Client: The target is aminopyrimidine aminohydrolase: MTRFSEILRDRAATIWEQEHQHPFVVELGDGTLPLEKFQWYMKQDYLFLIDFSRVIALAVAKAETLEDMGWFARLLHETLNTEMSLHVSFCKDFGISEDELLATRLSPTTLAYTDHMLSNAHSGTIAEIAATLLPCSWGYAEIGQTLETRGKPMNQPLYCRWIEMYSSTEFGELAEWLRSFMDRTALGLSDAQRDRLTEIFVTNSKYEYLFWDAAYRMEDWSV

The starting minibinder is: MSSSSGSLKELIKEMEELRDKFKAENPGIKDKKELKDKLRVPLRKKYPGQGLAIAFVLQIDKP

Backbone model:
């Protein structure tokens, strides 16, 4: 009996392997990532988390039971009030002021990714929203755990903090809840509906890769 | 209800104080995973719904 989330993961396997092998992720893990690239990533991730939170709010509104509404409300609370605040504090430790965060503009990749997520969240079912959220939450948990296993870069204590957050038991539990939700909501769906969820999951996996790549290039508007 | 202190900064400080008190009272726990696992119980009990803040506080690799 194969979990639907595992079927999704298998369909995106090449993309997720490319994420794990991406120079940004590799250099973060071995401590060689230049600080300015990580700072660029952190500023864009701040903007990403704002719209990610809006997607979660739509999940709360579209969840079909009080129990599921409660789980998405918890996820929203943790994203807005813990992850975001820790992110802002973490940026300060990296030398990024709150004024710099507020002045940050969306890169082309961040804009495309966040608009794609918001489009799916506005027009889609709760299952389609879950497929939208899952590559980010689960992908970060997988990367964090892989880097922790490989050995944290002790010469870069701030990179260690990033790895420790996303390899934590608590973050893994968030990712597992979303996986279990996806498995449950896929029960009884048609093959066409599952194909749609797969398309969403694969597309968002591509955007996760592009986010790492844009950060490594410190992407800006060419025009 | 889990945090009436008002801010995340104050919540983290309270959790860090609990962590530091626990470590001082349990100097025989040398294994970092064991220490994290044992600390997780009282932290979750006192601060329900604060999983990511707990994860942050349990980053014990710093001096």
């Amino acid at each position: 009996m194969t979990r639907f989330s595992e079927i999704l993961r298998d369909r995106a396997a090449t993309i997720w392997e490319q994420e794990h092998q991406h120079p940004f992720v590799v250099e973060l893990g071995d401590g060689t990532l230049p600080l300015e690239k990580f700072q660029w990533y952190m500023k864009q991730d701040y903007l990403f988390l704002i719209d990610f939170s809006r997607v979660i709010a739509l999940a709360v509104a579209k969840a079909e039971t009080l129990e599921d509404m409660g789980w998405f409300a918890r996820l929203l609370h943790e994203t807005l009030n813990t992850e975001m605040s820790l992110h802002v504090s973490f940026c300060k430790d990296f030398g990024i002021s709150e004024d710099e965060l507020l002045a940050t503009r969306l890169s082309p990749t961040t804009l495309a990714y966040t608009d794609h997520m918001l489009s799916n969240a506005h027009s889609g079912t709760i299952a389609e929203i879950a497929a939208t959220l899952l590559p980010c939450s689960w992908g970060y948990a997988e990367i964090g755990q892989t880097l922790e296993t490989r050995g944290k870069p002790m010469n870069q204590p701030l990179y260690c903090r990033w790895i420790e957050m996303y390899s934590s038991t608590e973050f893994g539990e968030l990712a597992e809840w979303l996986r279990s939700f996806m498995d449950r909501t896929a029960l009884g769906l048609s093959d066409a509906q599952r194909d749609r969820l797969t398309e969403i999951f694969v597309t968002n996996s591509k955007y996760e890769y592009l986010f790492w790549d844009a950060a490594y290039r410190m992407e800006d508007w060419s025009v | 209800m889990s945090s009436s202190s008002g801010s995340l900064k104050e919540l983290i400080k309270e959790m860090e104080e609990l962590r530091d008190k626990f470590k001082a009272e349990n100097p025989g726990i040398k294994d970092k995973k064991e220490l994290k696992d044992k600390l997780r119980v009282p932290l979750r009990k006192k601060y329900p719904g604060q999983g990511l803040a707990i994860a942050f506080v349990l980053q014990i690799d710093k001096p």

How does it sit?

Consultant: All structures and binding outcomes here are computed predictions, not measurements. Residues we mention numbered up to 63 are the binder's; higher numbers are the target's.

The binder's third helix lies on a largely helical surface. Gly51's backbone hydrogen-bonds to Glu78, Leu52 nestles among Glu78, Thr82, Glu83, Phe171 and Leu174, Ala55 meets Glu170, and Phe56 touches Leu86 and Met165. Just beyond, Gln59 reaches Arg161 and Glu164. From the second helix, Arg40 and Arg44 form salt bridges with Glu170, while Leu8 in the first touches Ser85 and Leu86.

Client: The first trial makes G51L and L52I, at that backbone bond and the nestled leucine. What happens?

Consultant: Computed binding goes up sharply, making this the running best. Both backbones bond to Glu78, Leu51 adds contacts with Glu170 and Leu174, and Ile52 trades Phe171 for Met165. Leucine probably fills space that glycine leaves empty, though neither mutation is isolated.

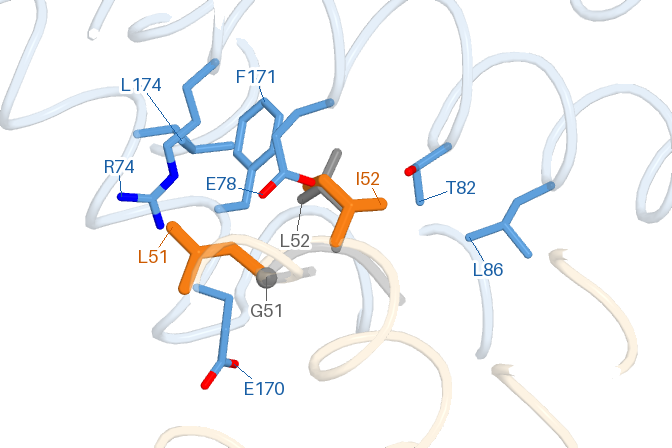
G51L and L52I near Glu78, Glu170 and Leu174, with old side chains gray, new ones orange and target residues blue. The close-ups each come from a single predicted structure, whose polar contacts are dashed; the text follows the consensus of the predictions, so the two can differ.

Client: And R40H with R44H? Both arginines pair with Glu170, and Arg44 also with Glu173.

Consultant: That is a far poorer predicted binder, with no reliable placement. Histidine is shorter and mostly neutral, so it probably cannot sustain those salt bridges.

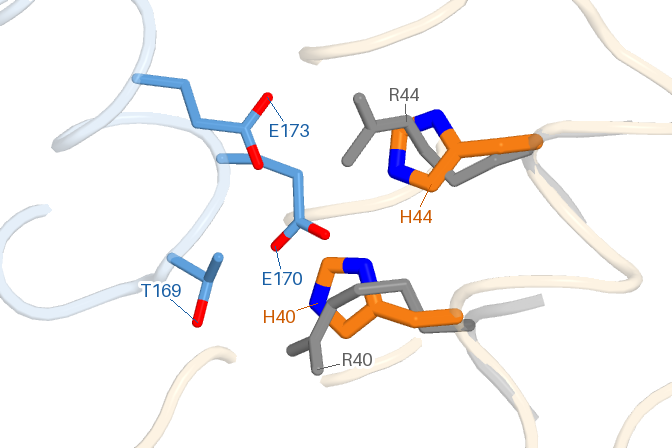
R40H and R44H overlaid on the earlier pose, near Glu170 and Glu173.

Client: What about L8V and I52L? Leu8 now touches Thr82, and Ile52 sits among Glu78, Thr82, Glu83, Met165 and Leu174.

Consultant: The pair is predicted to be helpful and is carried forward. Val8 touches Asn81, Thr82 and Ser85, Leu52 regains Phe171, and Gln50 gains a hydrogen bond to His77. The two helices may simply seat better together.

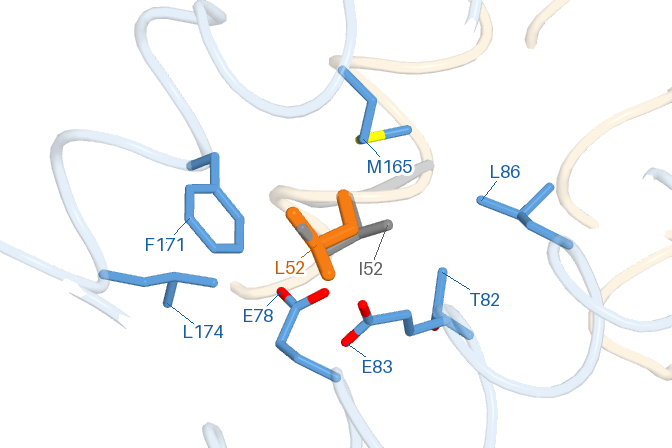
I52L among Glu78, Phe171 and Leu174.

Client: How do F56D and K62N fare, where Phe56 touches Leu86 and Lys62 touches Arg161?

Consultant: They are predicted to destabilize the complex greatly, leaving its arrangement uncertain. A carboxylate against hydrophobic Leu86 is a plausible cause, although losing the lysine may contribute.

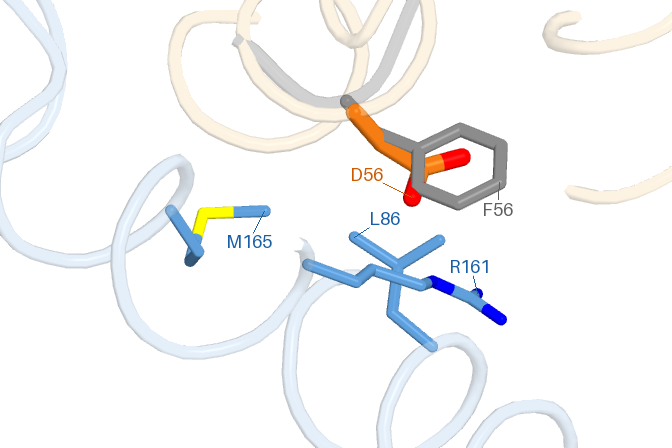
F56D beside Leu86, Arg161 and Met165.

Client: R40E and G49H change a partner of Glu170 and a loop glycine grazing Arg74, His77 and Glu78. The result?

Consultant: Computed binding drops steeply, and no dependable pose emerges. Reversing the charge probably turns attraction to Glu170 into repulsion; histidine might also strain the loop.

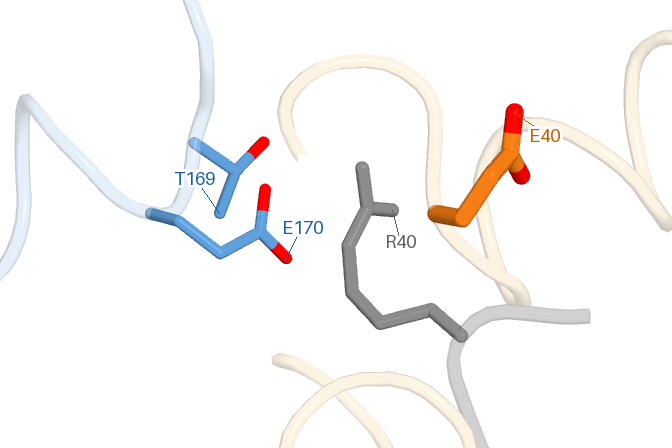
R40E overlaid on the earlier pose, near Thr169 and Glu170.

Client: What of L51I and L52Q? Both leucines touch Leu174 and bond to Glu78 through their backbones.

Consultant: They are predicted to be very harmful, with no trustworthy contacts to inspect. Glutamine puts a polar amide where leucine meets Phe171 and Leu174, which may be costly, and isoleucine's branching may fit poorly.

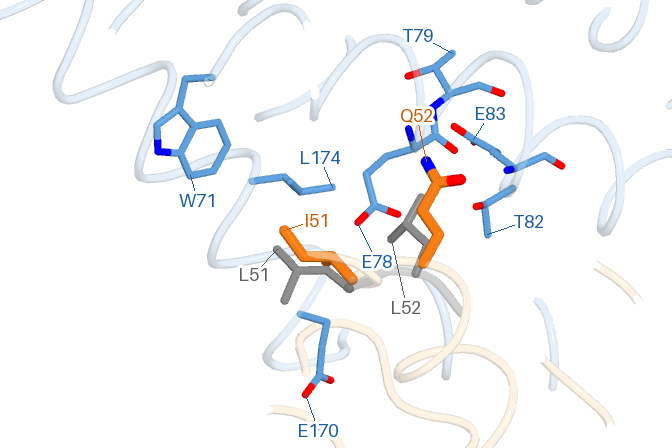
L51I and L52Q overlaid on the earlier pose, near Glu78, Thr82 and Leu174.

Client: And L51H with Q59R? Leu51 touches Glu170 and Leu174; Gln59 touches Glu164 and bonds to Arg161's backbone.

Consultant: Computed binding goes down a long way. His51 adds a hydrogen bond to Glu78 and Arg59 a salt bridge to Glu164, but Arg59 lies near positive Arg161, and the Gln50–His77 and Leu52–Phe171 contacts vanish. The repulsion and losses may outweigh the new polar bonds.

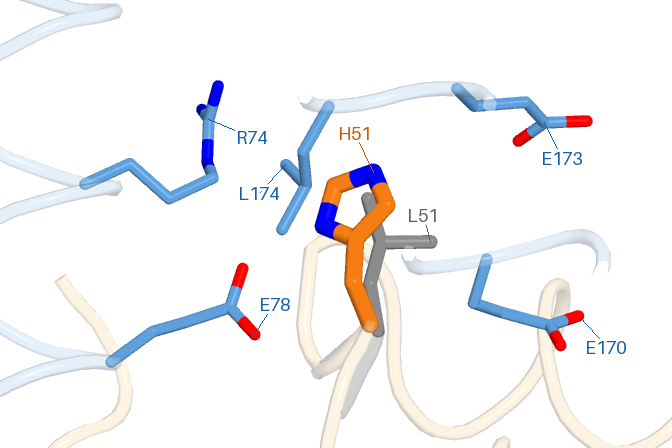
L51H beside Glu78, Glu170 and Leu174.

Client: Q50M and L52Q replace the partners of His77 and Phe171, respectively. What follows?

Consultant: A much poorer predicted binder, without a settled position. Methionine cannot reproduce the amide's hydrogen bond, and Gln52 again brings polarity to a greasy spot; either could be responsible.

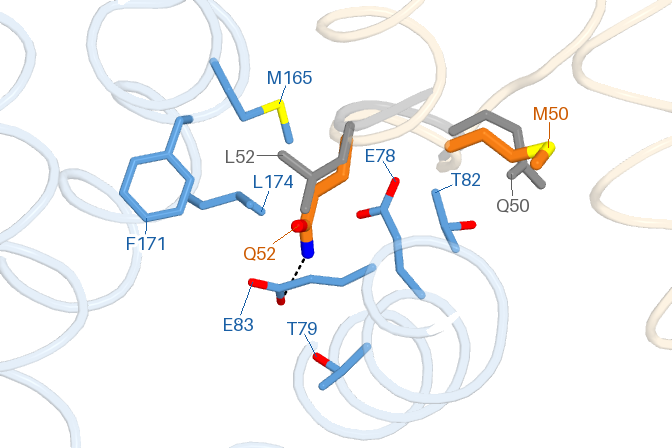
Q50M and L52Q with Glu78, Phe171 and Leu174.

Client: How about M1A and Q50L? Met1 has no consistent contact, while Gln50 bonds to His77.

Consultant: These are predicted to be strongly harmful. Ala1 stays uninvolved, and Leu50 only brushes His77, Glu78 and Thr82. Although Arg40 regains a contact with Thr169, the lost hydrogen bond probably matters more.

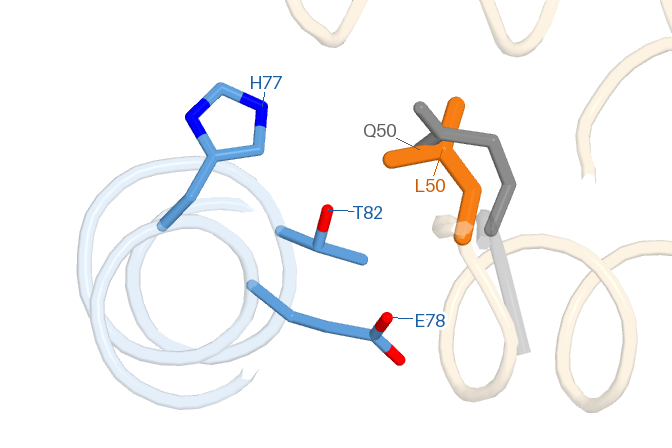
Q50L near His77, Glu78 and Thr82.

Client: What do V8Y and A55F do? Val8 meets Asn81, Thr82 and Ser85; Ala55 meets Met165 and Glu170.

Consultant: They are predicted to destabilize the complex severely, and the binder's placement becomes unclear. Aromatic rings may be too bulky where small side chains already reach the target.

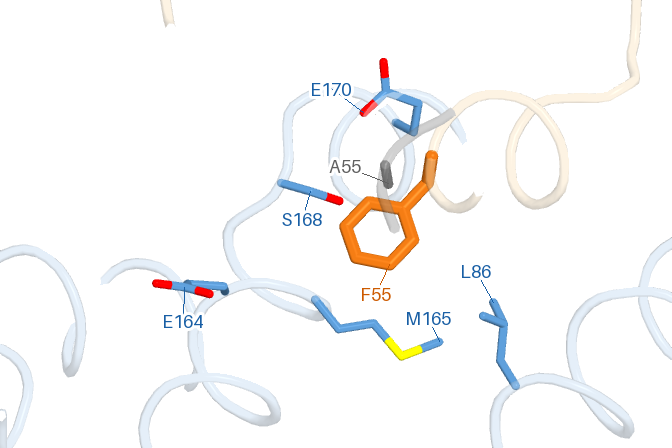
A55F near Met165, Ser168 and Glu170.

Client: Take K23F, L51D, I54F and Q59Y. Lys23 lacks a steady partner, Leu51 and Ile54 touch Glu170, and Gln59 reaches Arg161 and Glu164.

Consultant: Computed binding falls heavily, with no credible pose. Asp51 between Glu78 and Glu170 suggests charge repulsion, but four simultaneous mutations obscure the cause.

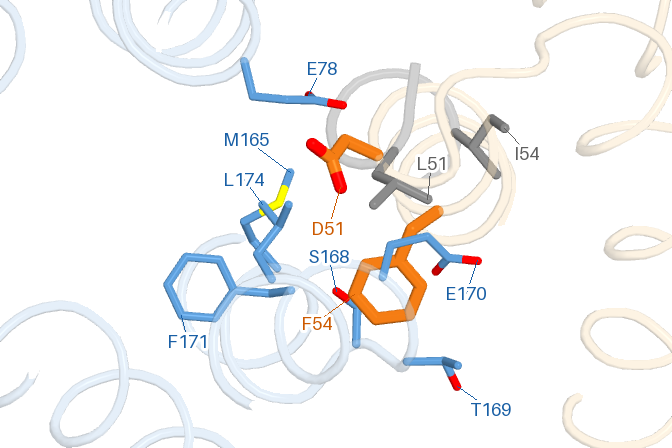
L51D and I54F overlaid on the earlier pose, near Glu78, Glu170 and Leu174.

Client: And R40L with F56M, at the Glu170 salt bridge and the Leu86 contact?

Consultant: The combination is predicted to be very harmful, and its contacts are unresolved. Leucine cannot form a salt bridge, which seems the likelier problem, since methionine at least stays hydrophobic.

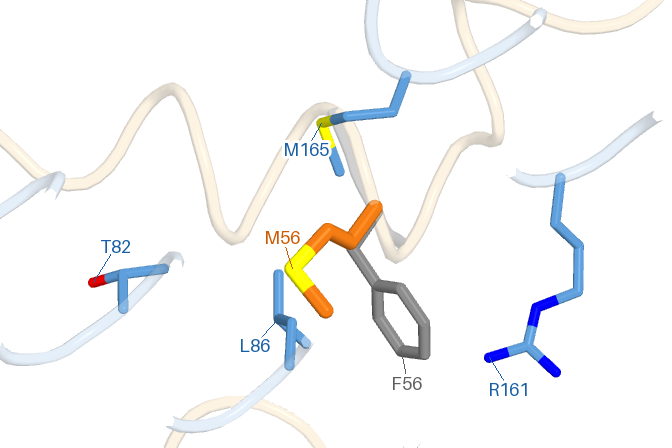
F56M overlaid on the earlier pose, near Leu86 and Met165.

Client: R40Y and I54R both change residues touching Glu170. How does that go?

Consultant: It gives a far poorer predicted binder that cannot be placed with confidence. Arginine at 54 apparently does not substitute for arginine at 40, perhaps because a salt bridge needs geometry as well as charge.

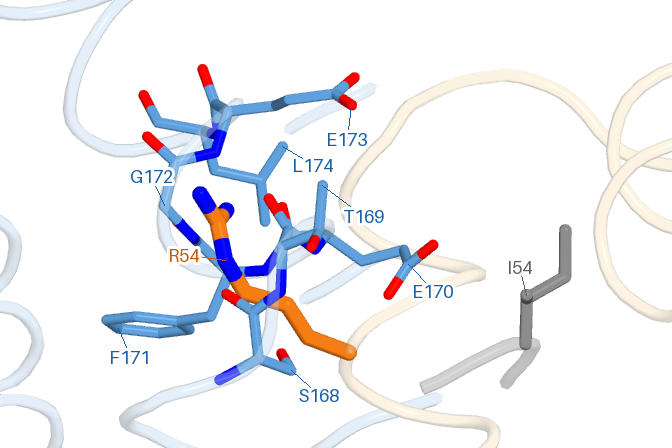
I54R overlaid on the earlier pose, near Thr169, Glu170 and Glu173.

Client: Take Q50N, I54V, F56H and Q59M. Gln50 bonds to His77, Ile54 touches Glu170, Phe56 touches Leu86, and Gln59 reaches Arg161 and Glu164.

Consultant: Computed binding goes up, and all four join the running best. Asn50, Val54 and His56 keep those partners. Met59 gives up the Arg161 bond and lies against Glu164 and Met165. The Val8–Ser85 and Leu52–Glu83 contacts go, but Asp61 no longer sits near like-charged Glu164. That relief or methionine's packing may help, though no single mutation can take the credit.

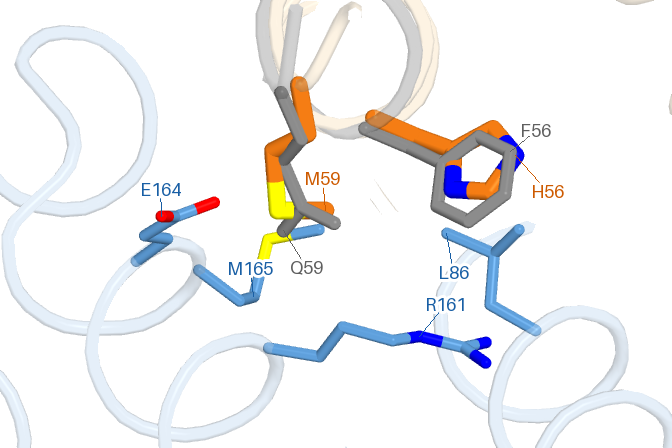
F56H and Q59M near Leu86, Glu164 and Met165.

Client: What about L51N and V54P? Both current residues touch Glu170, and Leu51 also touches Leu174.

Consultant: They are predicted to destabilize the complex greatly, leaving no clear binding mode. Asparagine probably sacrifices hydrophobic packing, while proline may distort the third helix.

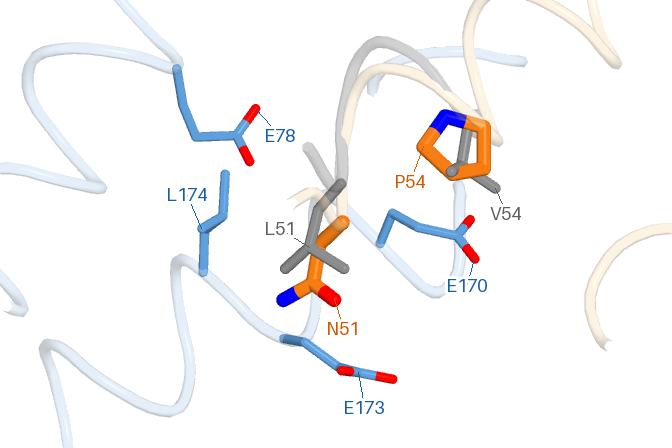
L51N and V54P overlaid on the earlier pose, near Glu170 and Leu174.

Client: And L51F with L58F? Leu51 rests against Glu170 and Leu174, whereas Leu58 only grazes Glu170.

Consultant: Computed binding goes down sharply, and the pose is uncertain. Phenylalanine may overfill the space at 51, though the ring at 58 could also interfere.

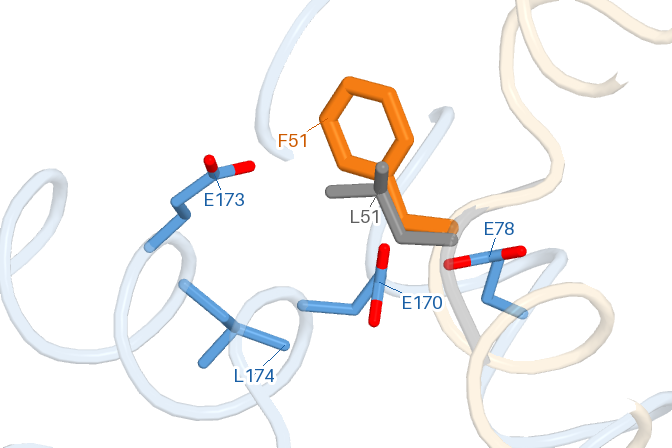
L51F beside Glu78, Glu170 and Leu174.

Client: Which design is best overall?

Consultant: The one carrying L8V, Q50N, G51L, I54V, F56H and Q59M, with Leu52 restored. It is a far better predicted binder than the start, with a confidently modelled interface: MSSSSGSVKELIKEMEELRDKFKAENPGIKDKKELKDKLRVPLRKKYPGNLLAVAHVLMIDKP

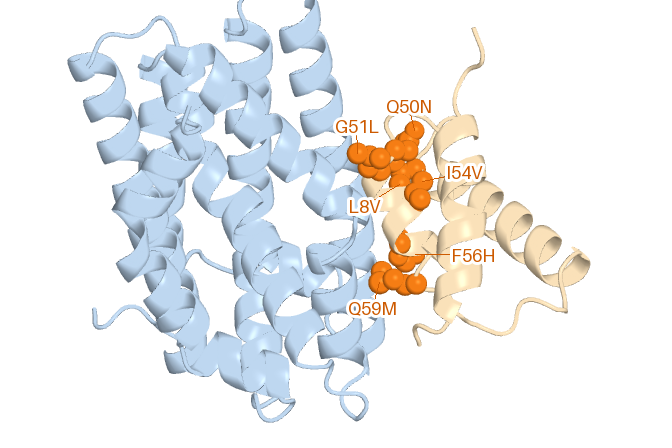
The final complex, with the target pale blue, the binder pale orange and side chains differing from the start as orange spheres.

Client: So what does this target want from a binder?

Consultant: The predictions favor leucines at binder positions 51 and 52, covering the target's Leu174 and Phe171 while their backbones bond to Glu78. Alongside, they favor Arg40 and Arg44 facing the acidic Glu170 and Glu173 patch, and an amide at 50 bonding to His77. Compact side chains suit 8, 54 and 55, while histidine or phenylalanine at 56 covers Leu86 and methionine at 59 reaches Met165.

They disfavor replacing the arginines, polar residues at 51 or 52, negative charge at 40 or 56, hydrophobic replacements at 50, aromatic bulk at 8, 51 or 55, and proline at 54. Because every trial combines mutations, these single-position preferences remain inferences.